Biochemist: The target is a plasmid stabilization system protein from the Bacteroidota/Chlorobiota group: MRKIILSKRASKRLEKLLEYLEFEWSFKVKNDFIKQLDKSLKRIQKYPESCEQTRFVKGLHMLVVTKQTSLFYQFDSETITIVTLFDNRMNPDTLKKETA

The starting antibody Fv, numbered sequentially along each chain, is: VH: QVQLVQSGAEVKKPGASVKVSCKAFGYTFSSYYIHWVRQAPGQGLEWVGWILSVLGLTNYAQKFQGRVTMTRDTSISTAYMELSRLRSDDTAVYYCARTLRGSDGFAIWGQGTMVTVSS VL: DIQMTQSPSSVSASVGDRVTIACRASESVGSDLNWYQQRPGKAPQLLIYAASNLESGVPSRFSGSGSGTDFTLTINSLQPEDFATYYCQQDYGITSTFGGGTKLEIK

A model of the two together, with the target as the first chain:
């Protein structure tokens, strides 16, 4: 099974998102998100080709975790690299810059 | 208020393993990366790796790949670092550390755990 | 891994002096460079994060500058309590690395 690697950008955004959910919403909201994220990561570890490729970067896949949050990843035979994560409310042009 | 408290000193023989614990107080443990940093006597700081407890995700420095395992028990807010196949040059103080909200560096450090590897 | 080189390895200075410590990265780390102070027998303490941002509670006589590969820590008007070892740390890559350290001795 492929190892999950977080880019610096992804690791930082995940930390900020978990802080945001806990402090601006609740412990329950954060924990529910974590459960969905864990499930989603296990799915792409098993089936990395299952998620739709993005239109703006070849080989970049989008994993929809929740209604609000998506991960963007690339993979090879040994690893899955989480390039960034994105709140669905963010500007699409910002997403294109982050994944370029 | 935010605090990391580590397990006590360990003495080990070459070839053994050691498991150091780092218990978190004053915040929700699962939301933050726990980094491990070691320091041999009279030497500098050396980053070992991190764990994100909520998911069990880890990154290790290349030097430690294959010998280090980082784990956690979220029910007791505790991170662990296990180092196997110990050698005398693994003798060091092992620290756990984390960031604070609003800062990108390691603002919070445990007190350190001395691990001595001697024959 | 990105290599971090600190210089000098040690420096002697007097109370009131200005001291500058250099840190060089083997490749660009942007501004993802932190500085720590470590007093004997103690855990390190964060001084500067993101090259130039002073951590809360750190005296204003400490400052950081630089970007890319070359960074400096400056201590203005050195105090007796500044006797310590100073480390830089890159936090740019997937992995992190520290410099070799600079021991500051007070004359």
């Amino acid at each position: 099974m492929r190892k999950i690697i977080l880019s610096k950008r992804a690791s930082k955004r995940l930390e900020k998102l978990l802080e945001y959910l806990e402090f601006e919403w609740s412990f329950k909201v954060k924990n529910d998100f974590i459960k969905q994220l864990d499930k989603s990561l296990k799915r792409i570890q098993k089936y990395p080709e299952s998620c739709e490729q993005t239109r703006f970067v070849k080989g970049l896949h989008m994993l929809v975790v929740t209604k609000q949050t998506s991960l963007f990843y690339q993979f090879d035979s040994e690893t899955i690299t989480i390039v960034t994560l994105f709140d669905n409310r963010m500007n699409p042009d910002t997403l294109k810059k982050e994944t370029a | 208020q935010v605090q990391l408290v580590q397990s006590g000193a360990e003495v080990k023989k070459p070839g053994a393993s050691v498991k150091v614990s780092c218990k978190a107080f004053g915040y929700t443990f699962s939301s933050y990366y726990i980094h491990w940093v070691r320091q041999a006597p009279g030497q500098g700081l050396e980053w070992v790796g991190w764990i994100l407890s909520v998911l069990g995700l880890t990154n290790y420095a290349q030097k430690f790949q294959g010998r280090v395992t980082m784990t956690r028990d979220t029910s007791i807010s505790t991170a662990y670092m296990e180092l196997s196949r110990l050698r005398s040059d693994d003798t060091a103080v092992y620290y756990c550390a984390r960031t604070l909200r609003g800062s990108d560096g390691f603002a919070i450090w445990g007190q350190g755990t001395m691990v001595t590897v001697s024959s | 891994d990105i290599q971090m080189t600190q210089s000098p390895s040690s420096v002697s200075a007097s109370v009131g002096d200005r001291v500058t410590i250099a840190c060089r990265a083997s490749e660009s780390v942007g501004s993802d460079l932190n500085w720590y102070q470590q007093r004997p027998g103690k855990a390190p303490q964060l001084l500067i994060y993101a090259a130039s941002n002073l951590e809360s509670g750190v005296p204003s006589r400490f400052s950081g500058s630089g970007s890319g590969t070359d960074f400096t820590l400056t201590i203005n008007s050195l105090q007796p309590e500044d006797f310590a070892t100073y480390y830089c740390q890159q936090d740019y890559g997937i992995t992190s690395t520290f410099g070799g350290g600079t021991k500051l001795e007070i004359k």

Structural biologist: All structures and binding effects here are computed, and would need confirming by experiment.

Biochemist: I mark heavy and light chain residues H: and L:, leaving the target's unprefixed. H:Tyr33 lies against Ser11 and Glu15 and hydrogen-bonds to the Ser11 backbone, while H:Val54 touches Ile34. How's binding affected by H:Y33T/H:V54M?

Structural biologist: Negatively, in the prediction, so the parent sequence stays. H:Thr33 hydrogen-bonds to Glu15 but loses Ser11, and H:Met54 still meets Ile34. Threonine may cover too little of the target helix.

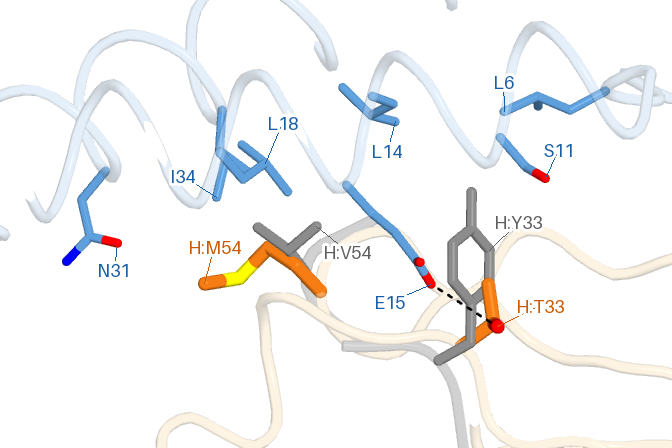
H:Y33T/H:V54M near Ser11, Glu15 and Ile34, with old side chains gray, new ones orange and target residues blue. Here and below, any dashes link polar atoms that lie close in one sampled model; the text counts only contacts that most of the models share.

Biochemist: H:Thr99 in CDR-H3 also hydrogen-bonds to Glu15, and L:Tyr92 grazes Lys8. Should H:Y33L/H:T99R/L:Y92V bind worse than the parent sequence?

Structural biologist: No, it is predicted to bind better, and becomes the parent sequence. H:Leu33 covers Ser11 and Glu15, while L:Val92 makes no lasting contact. H:Arg99 hydrogen-bonds to Ser11, leans on Lys12 and forms a salt bridge with Glu15. That charge pairing plausibly helps, though the mutations come together.

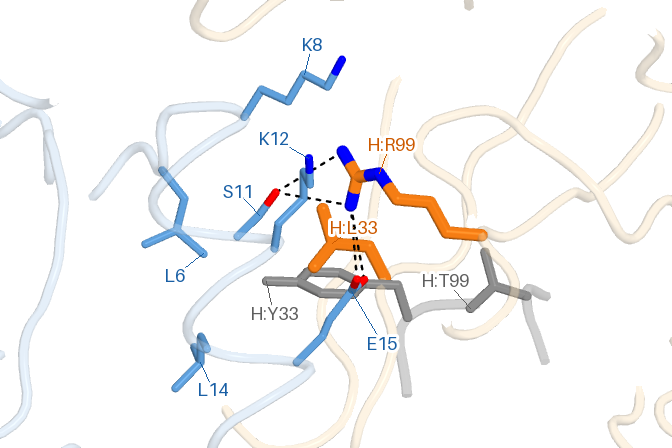
H:Y33L/H:T99R beside Ser11, Lys12 and Glu15.

Biochemist: Alongside that arginine, H:Asp104 pairs with Lys12, and L:Ile94 touches Ile5 and Ser7. What is the expected affinity change for H:R99S/H:D104L/L:I94S?

Structural biologist: A large decrease. The mutant has no reliable modelled placement, so its contacts are unknown, but removing charged partners for Glu15 and Lys12 is a likely cost.

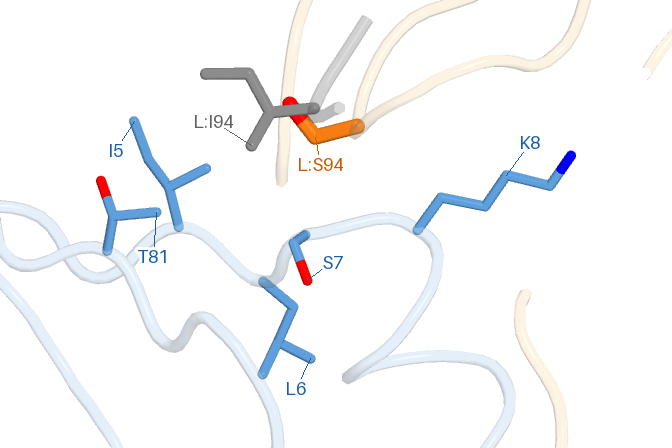
L:I94S near Ile5, Ser7 and Thr81.

Biochemist: Neither H:Ser53 nor H:Ala107 steadily touches the target. Does H:S53T/H:A107G hold on more tightly?

Structural biologist: Seemingly yes, by the prediction, and both mutations carry forward. Neither new residue makes steady contact, so any effect is probably indirect. Elsewhere, H:Leu52 regains Leu14 and L:Ile94 reaches Thr81.

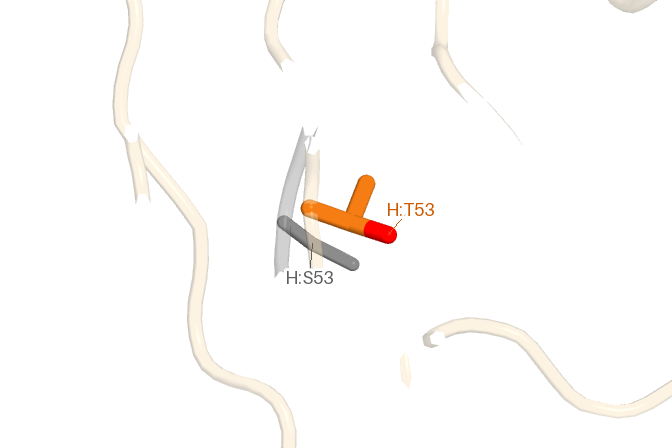
H:S53T, with no target residue close enough to show.

Biochemist: H:Thr28 hydrogen-bonds to Glu22, H:Tyr32 lies along Glu15 and bonds to Glu19, and H:Leu52 meets Leu14. How's binding affected by H:T28Y/H:Y32E/H:L52G?

Structural biologist: Very negatively, as computed, with no dependable complex to inspect. Glutamate may be repelled by this acidic stretch of helix, and glycine leaves no side chain for Leu14.

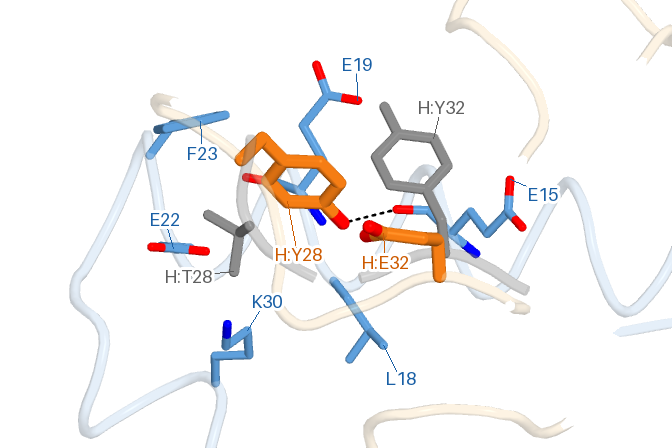
H:T28Y/H:Y32E near Glu15, Glu19 and Glu22.

Biochemist: H:Thr58 makes a backbone hydrogen bond with Lys3. Should H:Y32R/H:T58L, which also replaces that tyrosine, bind worse than the parent sequence?

Structural biologist: Yes, it is predicted to be far worse. H:Arg32 pairs with Glu22, but the antibody shifts, H:Leu58 leaves Lys3, and H:Thr28 and H:Leu52 lose their partners. The new salt bridge apparently cannot repay those losses.

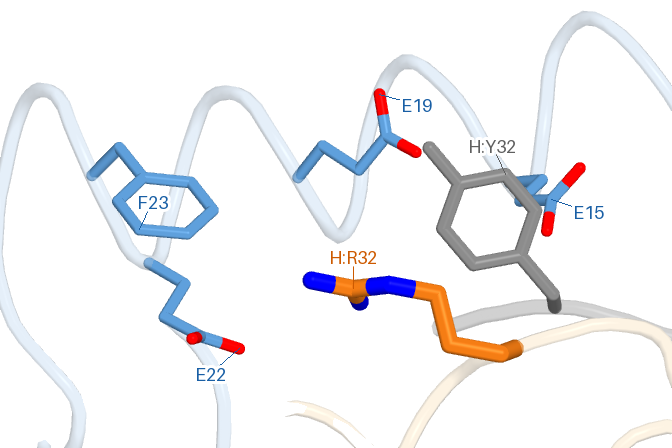
H:Y32R among Glu15, Glu19, Glu22 and Phe23.

Biochemist: H:Leu33 covers Ser11 and Glu15, and L:Ile94 touches Ile5 and Thr81. What is the expected affinity change for H:L33F/L:I94T?

Structural biologist: An increase, making this the parent sequence. H:Phe33 keeps leucine's contacts and adds Leu6, while L:Thr94 retains only Ile5. The nonpolar ring may fill the space between strand and helix better, although its contribution is not isolated.

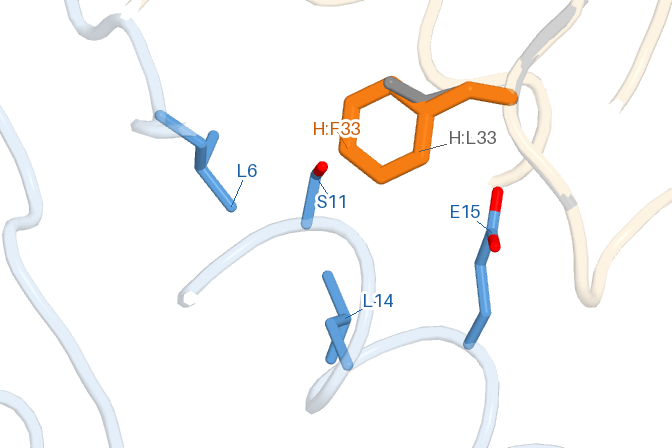
H:L33F beside Leu6, Ser11, Leu14 and Glu15.

Biochemist: With that ring on Leu6 and H:Leu52 on Leu14, does switching to H:F33V/H:L52E give a tighter hold?

Structural biologist: Seemingly not; the predicted grip loosens greatly. H:Val33 keeps only a backbone hydrogen bond with Glu15, and H:Glu52 sits against Leu6 and Leu14. Lost packing and a charge among nonpolar side chains could both hurt.

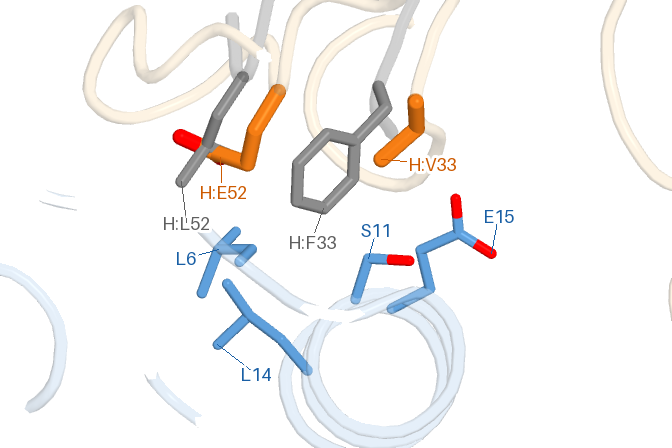
H:F33V/H:L52E near Leu6, Leu14 and Glu15.

Biochemist: H:Thr58 bonds to Lys3, H:Asp104 pairs with Lys8 and Lys12, and L:Asp32 pairs with Lys8. How's binding affected by H:T58Y/H:D104Q/L:D32Y?

Structural biologist: Very negatively, in the model, and the antibody sits differently. H:Tyr58 engages Lys3, but H:Gln104 has no stable partner and L:Tyr32 only brushes Lys16. Lys8 and Lys12 probably need their acidic partners.

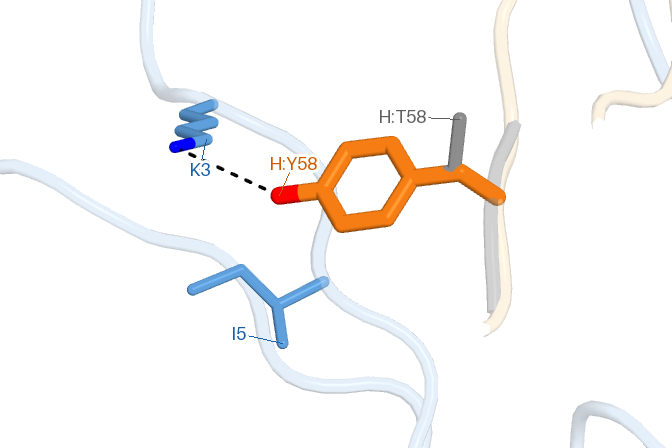
H:T58Y near Lys3 and Ile5, with the old binder superimposed on the new pose.

Biochemist: H:Val54 rests on Ile34, and H:Ser103 skims Lys12. Should H:V54I/H:S103E bind worse than the parent sequence?

Structural biologist: No, it is predicted to bind about the same, and is not kept. H:Ile54 still meets Ile34, and H:Glu103 hardly reaches Lys12. An opposite charge nearby does not guarantee a salt bridge.

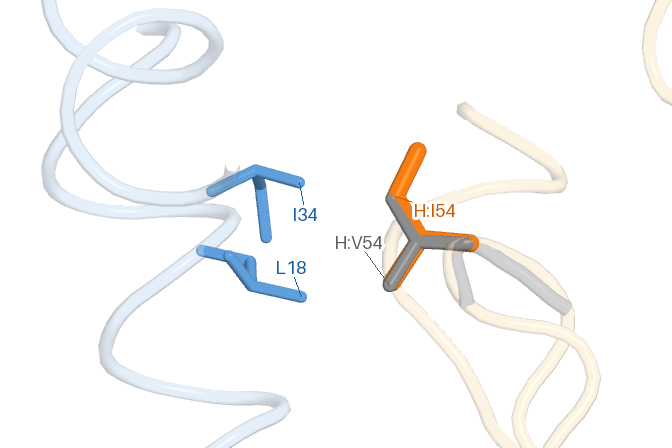
H:V54I beside Leu18 and Ile34.

Biochemist: In CDR-H2, H:Leu55 nestles against Leu37 and Asp38, and H:Asn59 against Ile5. What is the expected affinity change for H:L55R/H:N59I?

Structural biologist: A steep decrease, without a trustworthy pose. Despite nearby Asp38, arginine may suit the Leu37 surface poorly, though H:N59I could also be responsible.

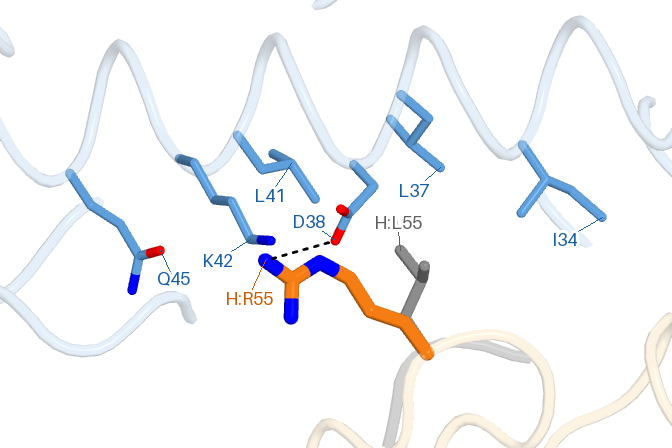
H:L55R near Leu37, Asp38 and Leu41.

Biochemist: H:Ser31 hydrogen-bonds to Lys30, H:Phe33 spans Leu6, Ser11 and Glu15, and H:Trp50 covers Ile5 and Leu6. Does H:S31Y/H:F33T/H:W50F hold on more tightly?

Structural biologist: Seemingly not; its computed grip is much looser. H:Tyr31 spreads over Leu18, Glu19, Glu22 and Lys30, but H:Thr28 loses Glu22. H:Thr33 keeps only Glu15, and H:Phe50 trades Ile5 for Lys8 and Ser11. Gains at the edge may not offset smaller central side chains.

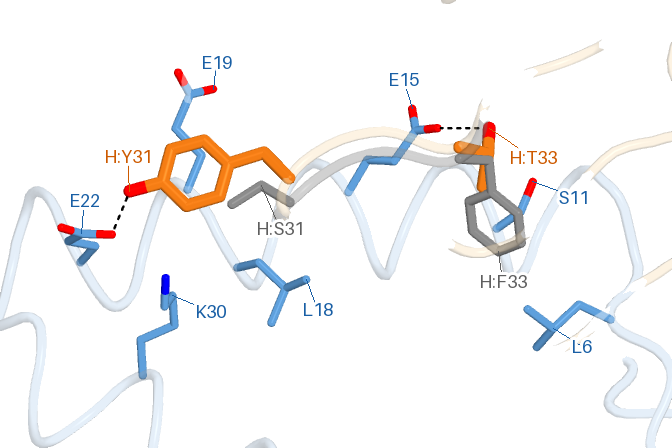
H:S31Y/H:F33T near Ser11, Glu15, Glu22 and Lys30.

Biochemist: H:Arg99 holds Ser11 and Glu15, H:Ser103 skims Lys12, and L:Asp91 lies against Lys8. How's binding affected by H:R99Y/H:S103I/L:D91P?

Structural biologist: Very negatively, by the prediction, and no convincing placement emerges. Tyrosine cannot replace the salt bridge, and proline may distort CDR-L3.

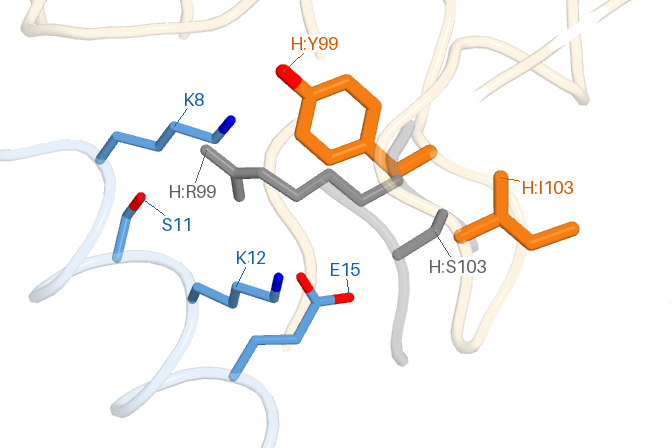
H:R99Y/H:S103I beside Lys8, Ser11, Lys12 and Glu15.

Biochemist: H:Ser30 hydrogen-bonds to Lys30, L:Thr94 touches Ile5, and L:Thr95 has no regular partner. Should H:S30T/L:T94Q/L:T95P bind worse than the parent sequence?

Structural biologist: Yes, far worse, as modelled. H:Thr30 only grazes Leu18 and Lys30, L:Gln94 moves to Lys8, and the shifted antibody loses heavy chain contacts with Lys3, Ile5 and Leu14. L:Pro95 stays off the target but might reshape its loop.

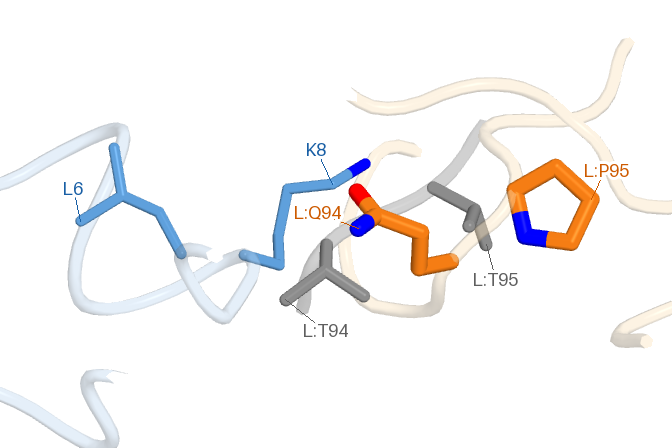
L:T94Q/L:T95P near Leu6 and Lys8, with the old binder superimposed on the new pose.

Biochemist: H:Tyr32 lies along Glu15 and Glu19, H:Phe33 reaches from Glu15 to Leu6, and H:Thr58 bonds to Lys3. What is the expected affinity change for H:Y32W/H:F33H/H:T58A?

Structural biologist: A large decrease. H:Trp32 hydrogen-bonds to Glu19 and H:His33 to the Ser11 backbone, but histidine misses Leu6 and H:Ala58 scarcely meets Lys3. H:Arg99 also loses Ser11 and sits near the like-charged Lys12. The new bonds seem insufficient to compensate.

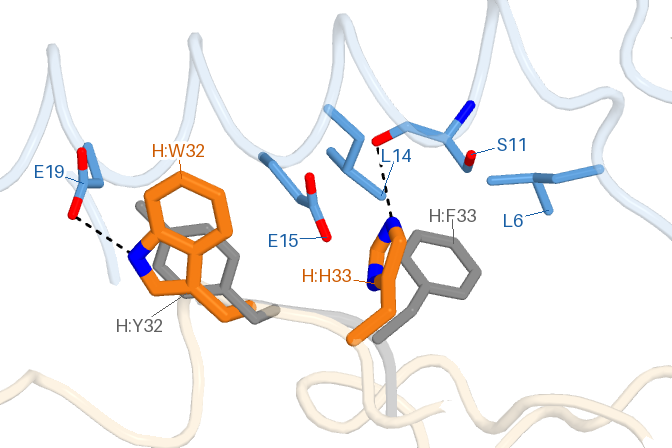
H:Y32W/H:F33H near Leu6, Ser11, Glu15 and Glu19.

Biochemist: Take H:Tyr32 again, on those glutamates, and H:Ser103, just reaching Lys12. Does H:Y32K/H:S103W hold on more tightly?

Structural biologist: Seemingly not; the predicted grip weakens sharply. H:Lys32 touches Glu15 and pairs with Glu19, while H:Trp103 only skims Lys12. H:Arg99 and H:Arg101 lose their salt bridges to those glutamates, so lysine may be competing for partners already taken.

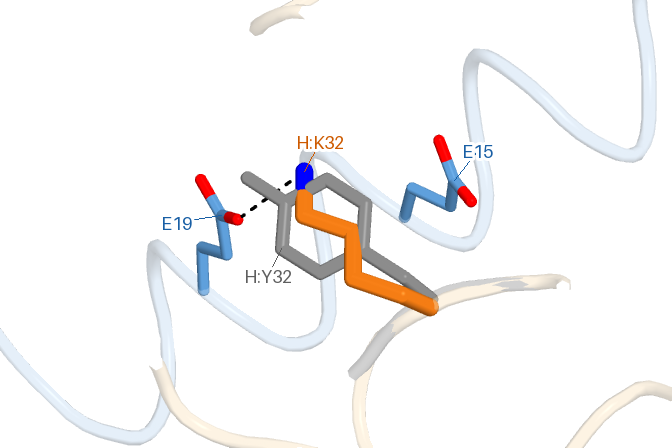
H:Y32K beside Glu15 and Glu19.

Biochemist: H:Thr28 hydrogen-bonds to Glu22, and H:Leu55 rests on Leu37 and Asp38. How's binding affected by H:T28I/H:L55Y?

Structural biologist: Very negatively, as computed. H:Ile28 touches Glu22 and Phe23 but lacks the bonding hydroxyl. H:Tyr55 bonds to Asp38 and reaches Leu41, giving up Leu37. Either loss could matter.

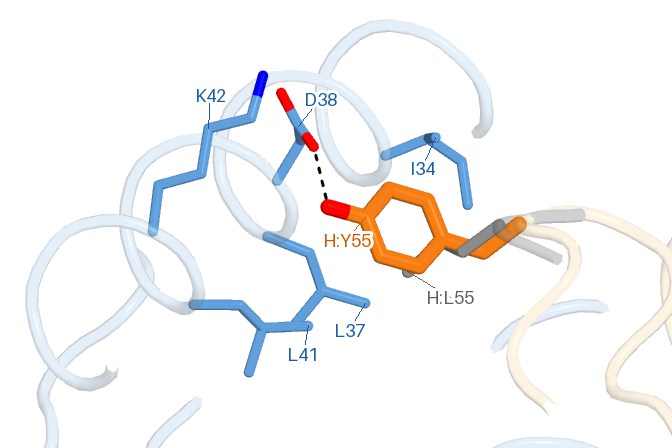
H:L55Y near Leu37, Asp38 and Leu41.

Biochemist: Which design comes out best overall?

Structural biologist: H:Y33F/H:S53T/H:T99R/H:A107G/L:Y92V/L:I94T, which is predicted to bind far better than the start, with a confidently modelled interface: VH: QVQLVQSGAEVKKPGASVKVSCKAFGYTFSSYFIHWVRQAPGQGLEWVGWILTVLGLTNYAQKFQGRVTMTRDTSISTAYMELSRLRSDDTAVYYCARRLRGSDGFGIWGQGTMVTVSS VL: DIQMTQSPSSVSASVGDRVTIACRASESVGSDLNWYQQRPGKAPQLLIYAASNLESGVPSRFSGSGSGTDFTLTINSLQPEDFATYYCQQDVGTTSTFGGGTKLEIK

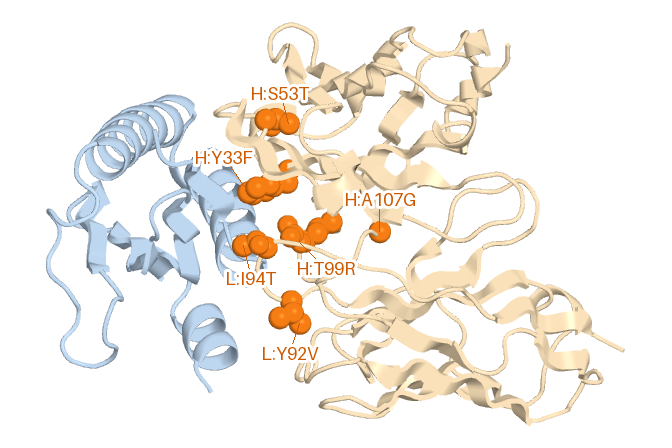
The final complex, with the target pale blue, the binder pale orange and side chains that differ from the start as orange spheres.

Biochemist: What does this target want from a binder?

Structural biologist: The predictions favor a sizeable nonpolar residue, H:Phe33, over Leu6, Ser11 and Glu15, with H:Trp50, H:Leu52, H:Val54 and H:Leu55 covering the hydrophobic surface from Ile5 across to Leu37. They favor matched charges around it: H:Arg99 and H:Arg101 for Glu15 and Glu19, and H:Asp104 and L:Asp32 for the Lys8 and Lys12 patch. In CDR-H1, they favor keeping H:Tyr32, plus small hydroxyl side chains facing Glu22 and Lys30.

Because the mutations come in groups, individual roles remain inferences. Still, the predictions argue against small or polar replacements for H:Phe33, charges in place of H:Tyr32, H:Leu52 or H:Leu55, prolines in CDR-L3, and giving up established salt bridges.